Engineer: A tryptophan stands out in a proline-rich loop of our target, a secreted Streptomyces protein.

The target is: MSAALFPLVASSVPAAALADPVPRWPLRHHGHHHHTAEEITTFLTAFYGEHGPSARDRSQRISQQLKEKQAHSPDADVVLCAQGAPRDIAVGPATVAQAAGVGWATVTTTWDSGATDTFTAYVRLDSRPIALDDVICAG

The starting nanobody, numbered sequentially, is: QLQLVESGGGLVQAGGSLRLSCTASGSVINQGWFRQGPGKEREFVAVILVFSGRTYYVDSVKGRFTISRDNAKNTLYLQMNSLKSEDTAVYYCAAEGPSSTPQRYWGKGTRVTVSS

Analyst: All structures and binding effects here are computed, not measured. Each candidate mutates the incumbent, the best nanobody so far.

Engineer: The starting design has no reliable pose, so no contacts to assign. Is asparagine 30 to leucine, in the first binding loop, neutral for binding?

Analyst: No, it is predicted to be highly beneficial and becomes the incumbent. Leu30 rests against target Trp25 and Ala100, a nonpolar patch that probably suits it better than an amide.

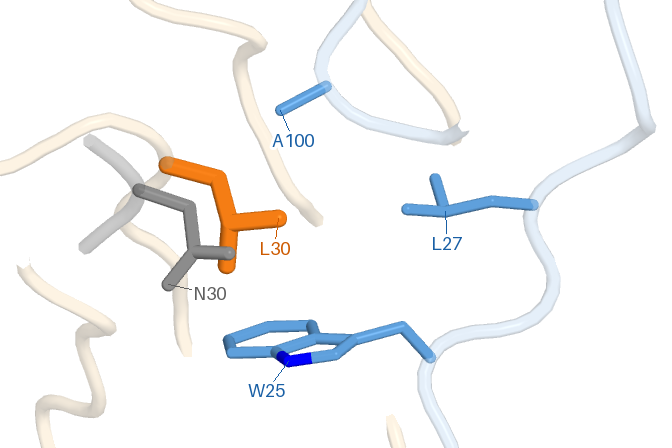
Asparagine 30 (gray) to leucine (orange), with target Trp25, Leu27 and Ala100 (blue). Throughout, dashed lines are the polar contacts of just the one model drawn; some don't hold up in repeat predictions, and the text doesn't count them.

Engineer: Leu30 has that patch, while binder Arg104, in the third loop, touches target Trp25 and hydrogen-bonds to Pro23's backbone. Is leucine 30 to arginine with arginine 104 to proline bad news?

Analyst: Yes, predicted binding suffers badly, with no dependable pose. Burying a charge or losing the hydrogen bond could be responsible.

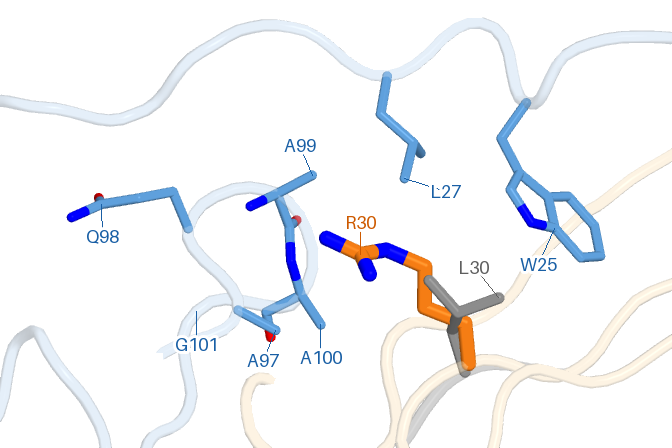
Leucine 30 to arginine, overlaid on the earlier pose near target Trp25 and Ala100.

Engineer: Binder Gln31 grazes target Trp25, and third-loop Thr101 has no steady partner. Could glutamine 31 to methionine with threonine 101 to proline cost some grip?

Analyst: No, the modelled grip tightens, and both carry forward. Neither gains contacts, but binder Leu30 reaches target Ala99 and binder Ser100 hydrogen-bonds to target Thr95, while binder Leu49 leaves target Leu27. Proline may stiffen its loop, though neither mutation is isolated.

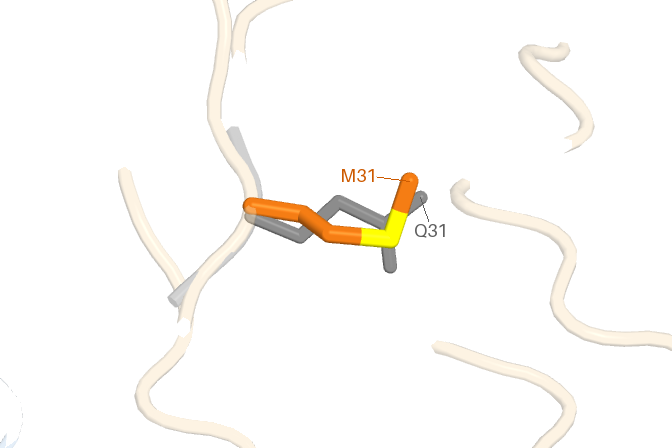
Glutamine 31 to methionine, with no target residue close enough to draw.

Engineer: Second-loop Ser52 brushes target Arg124, and binder Pro102 lies against target Trp104. How does serine 52 to glutamine with proline 102 to glycine rank against the incumbent?

Analyst: The candidate is predicted stronger and takes over. Gln52 meets target Gly101 and Asp126, hydrogen-bonding to the glycine's backbone, so its longer reach plausibly helps. Gly102 has no steady contact, but binder Pro101 now meets Trp104. Binder Leu49 regains Leu27, while the Ala99 contact and hydrogen bonds to target Thr95 and Trp104 disappear.

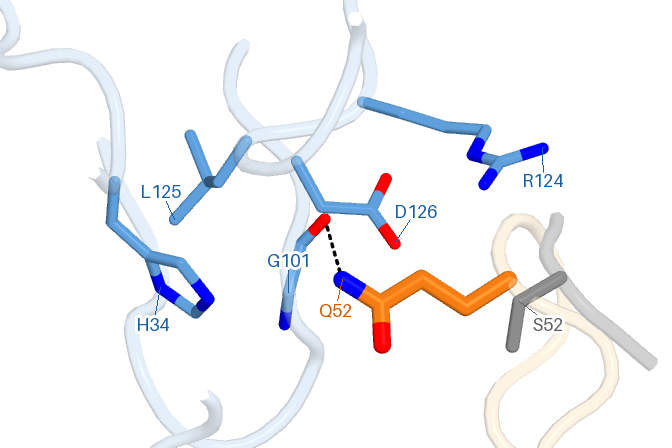
Serine 52 to glutamine, near target Gly101, Arg124 and Asp126.

Engineer: In the second loop, Leu49 touches target Leu27 and Ala100, and Arg54 hydrogen-bonds to target His30. What does leucine 49 to glutamate with arginine 54 to lysine do to affinity?

Analyst: It sharply reduces predicted affinity, leaving no trustworthy pose. A carboxylate among nonpolar neighbours is the likelier problem, though lysine may also miss His30.

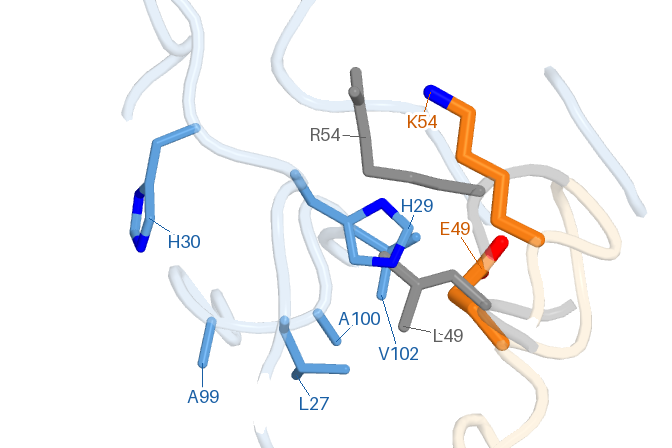
Leucine 49 to glutamate and arginine 54 to lysine, near target Leu27, His30 and Ala100.

Engineer: Binder Gln52 bonds to target Gly101, and third-loop Glu96 hydrogen-bonds to target Trp25. Is glutamine 52 to arginine with glutamate 96 to phenylalanine neutral?

Analyst: No, it is predicted to be very detrimental, and placement becomes uncertain. Phenylalanine cannot keep glutamate's hydrogen bond, and arginine might be repelled by target Arg124.

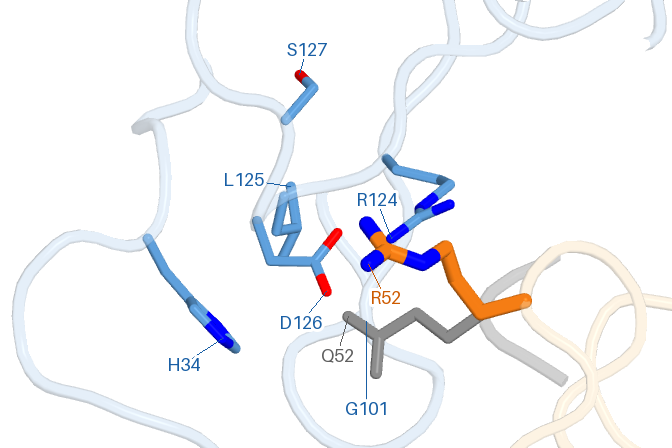
Glutamine 52 to arginine, overlaid on the earlier pose near target Gly101, Arg124 and Asp126.

Engineer: Binder Gly32, at the first loop's end, only skims target Trp25. Is glycine 32 to glutamine bad news?

Analyst: Yes, computed binding suffers greatly, and no clear pose emerges. There is probably little room for a side chain beside that tryptophan.

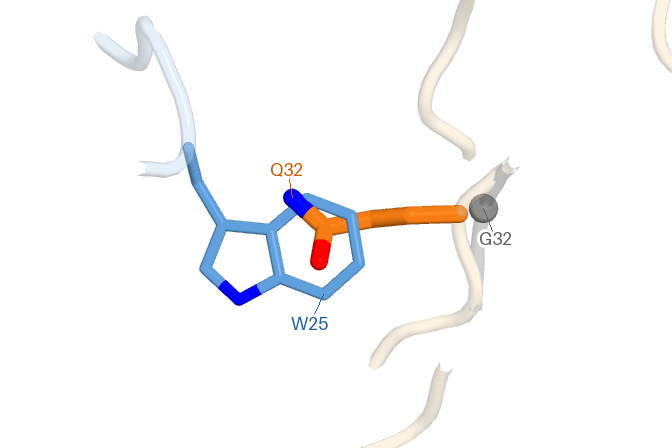
Glycine 32 to glutamine, overlaid on the earlier pose beside target Trp25.

Engineer: At that same glancing contact, could glycine 32 to proline cost some grip?

Analyst: Yes, the predicted grip loosens drastically, again without a settled pose. Proline may crowd Trp25 or distort the nanobody's backbone.

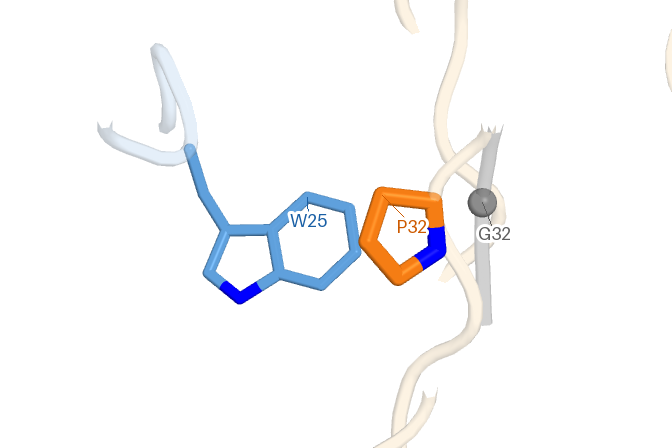
Glycine 32 to proline, overlaid on the earlier pose beside target Trp25.

Engineer: Binder Leu30 now touches target Trp25, Leu27 and Ala100, while Gln52 meets target Gly101 and Asp126. Which binds more strongly, the incumbent or leucine 30 to tyrosine with glutamine 52 to tyrosine?

Analyst: The incumbent, by a wide predicted margin. The candidate cannot be placed reliably, perhaps because either ring is too bulky.

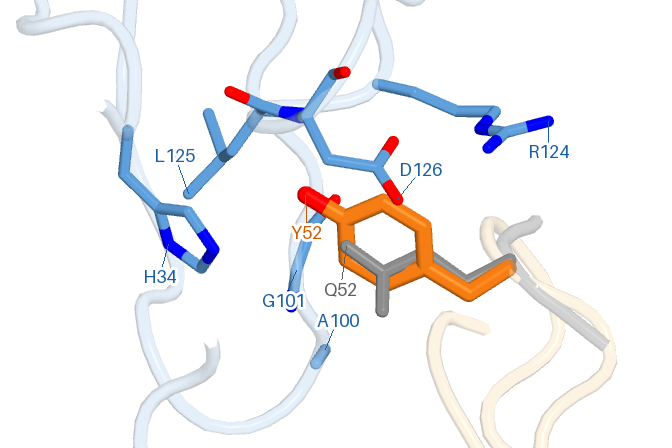
Glutamine 52 to tyrosine, overlaid on the earlier pose near target Gly101 and Asp126.

Engineer: Second-loop Phe51 sits against target Val102 and Tyr122, and binder Pro101 against target Trp104. What does phenylalanine 51 to leucine with proline 101 to asparagine do to affinity?

Analyst: Expected affinity falls steeply, and the pose becomes doubtful. Both mutations remove rings that probably fit the nonpolar face of the target's strands.

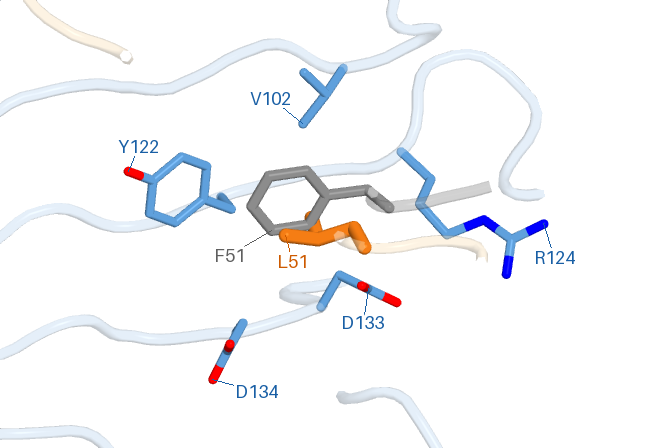
Phenylalanine 51 to leucine, near target Val102 and Tyr122.

Engineer: Binder Tyr56, just past the second loop, touches target Leu27, part of Leu30's patch. Is leucine 30 to isoleucine with tyrosine 56 to histidine neutral?

Analyst: Yes, roughly neutral in prediction, so the incumbent stays. Ile30 keeps target Trp25 and Ala100 but not Leu27, and His56 shifts to target Pro26. Binder Val47 picks up Leu27, while binder Phe44 loses Trp25. The packing seems simply redistributed.

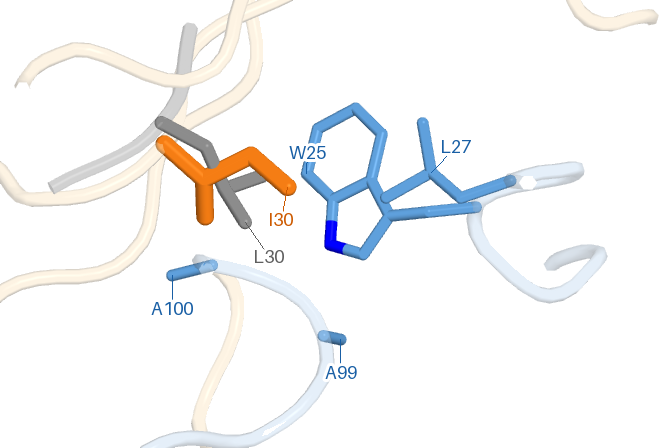
Leucine 30 to isoleucine, near target Trp25, Leu27 and Ala100.

Engineer: Binder Phe51 covers target Val102 and Tyr122, and Ala94, at the third loop's base, touches target Trp25. Is phenylalanine 51 to tryptophan with alanine 94 to tryptophan bad news?

Analyst: Yes, modelled binding suffers severely, with no convincing pose. Either could overfill its space, and Trp94 may occupy room the target's tryptophan needs.

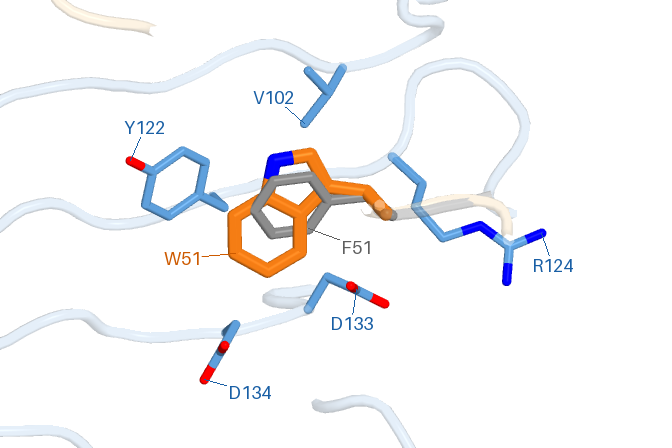
Phenylalanine 51 to tryptophan, overlaid on the earlier pose near target Val102 and Tyr122.

Engineer: First-loop Ile29 contacts target Ala100, Val102 and Trp104, and framework Val47 contacts target Trp25. Could isoleucine 29 to tryptophan with valine 47 to methionine cost some grip?

Analyst: Yes, the computed grip is far looser and the pose unresolved. Both enlarge branched side chains that probably already fit snugly.

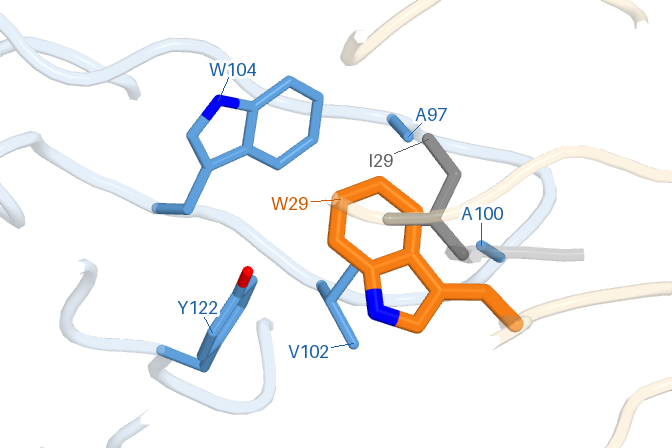
Isoleucine 29 to tryptophan, near target Ala100, Val102 and Trp104.

Engineer: Binder Tyr56 leans on target Leu27, and Pro101 on target Trp104. How does tyrosine 56 to glutamate with proline 101 to tyrosine rank?

Analyst: The incumbent is predicted to bind more strongly. Glu56 keeps Leu27, which binder Val47 also reaches, and Tyr101 touches target Ala97 and Trp104. These contacts do not explain the decline.

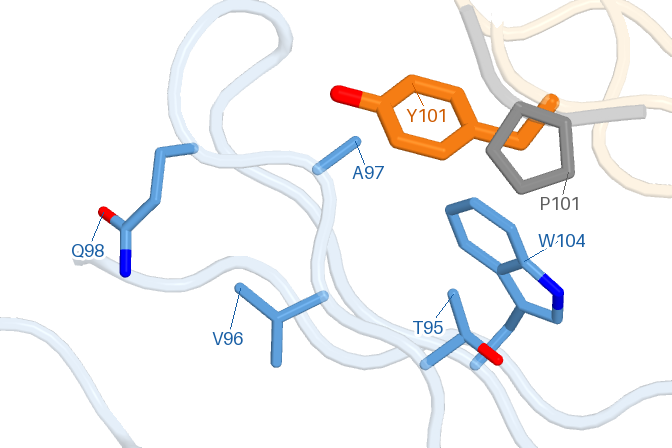
Proline 101 to tyrosine, near target Ala97 and Trp104.

Engineer: Binder Gly32 skims target Trp25, and Gln52 bonds to target Gly101. What does glycine 32 to phenylalanine with glutamine 52 to isoleucine do to affinity?

Analyst: It greatly reduces predicted affinity, leaving no credible pose. The other position 32 mutations suggest phenylalanine alone could do this, though isoleucine also lacks glutamine's hydrogen-bonding group.

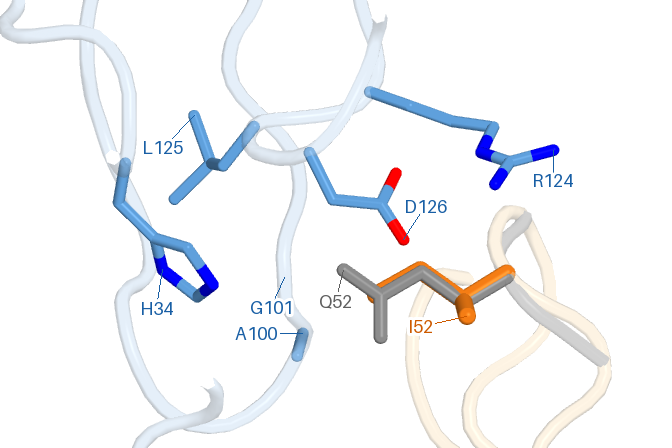
Glutamine 52 to isoleucine, overlaid on the earlier pose near target Gly101 and Asp126.

Engineer: Binder Phe51 meets target Val102 and Tyr122, and Pro101 meets target Trp104. Is phenylalanine 51 to isoleucine with proline 101 to tyrosine neutral?

Analyst: No, it is predicted to be strongly detrimental, without a reliable pose. The earlier Tyr101 candidate retains its pose, so losing Phe51 is the likelier cause.

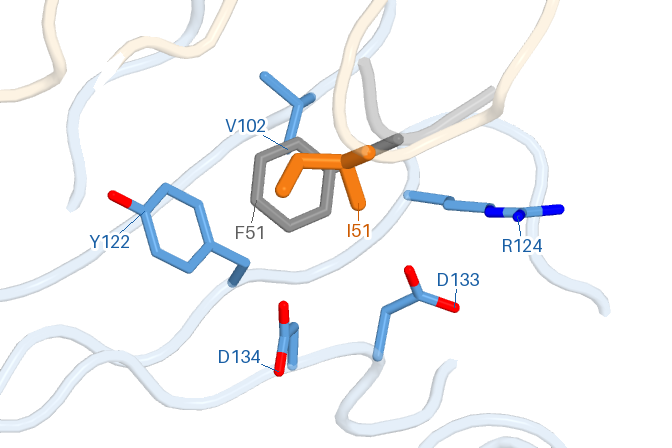
Phenylalanine 51 to isoleucine, near target Val102 and Tyr122.

Engineer: Which design is best overall?

Analyst: The one carrying Leu30, Met31, Gln52, Pro101 and Gly102. It is predicted to bind far better than the start, with moderate confidence in the interface.

Its sequence is: QLQLVESGGGLVQAGGSLRLSCTASGSVILMGWFRQGPGKEREFVAVILVFQGRTYYVDSVKGRFTISRDNAKNTLYLQMNSLKSEDTAVYYCAAEGPSSPGQRYWGKGTRVTVSS

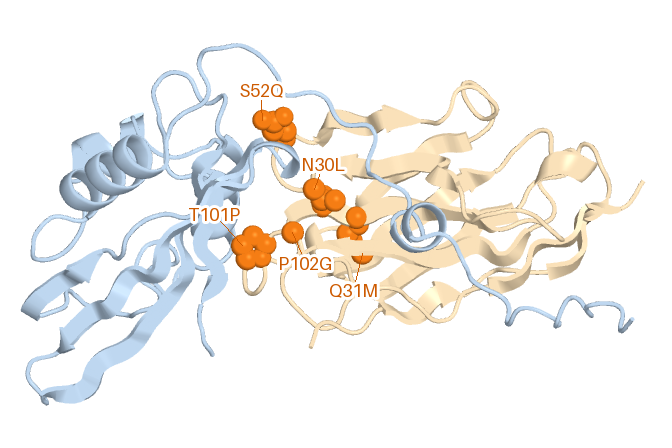
The final complex, with the target pale blue, the binder pale orange and mutated side chains as orange spheres.

Engineer: What does this target want from a binder?

Analyst: The predictions favor enclosing target Trp25 with binder Phe34, Phe44, Val47, Ala94 and a medium aliphatic residue at 30, the only position with an isolated gain. They favor nonpolar Ile29 and Leu49 around target Ala100, and the rings of binder Phe51, Pro98 and Pro101 over the target's strands. Binder Gln52, Arg54, Glu96 and Arg104 supply hydrogen bonds.

They clearly disfavor replacing binder Gly32. Less certainly, because those mutations come in pairs, they argue against charge at 30 or 49, bulky aromatics at 29, 30 or 94, and giving up Phe51 or the hydrogen-bonding side chains.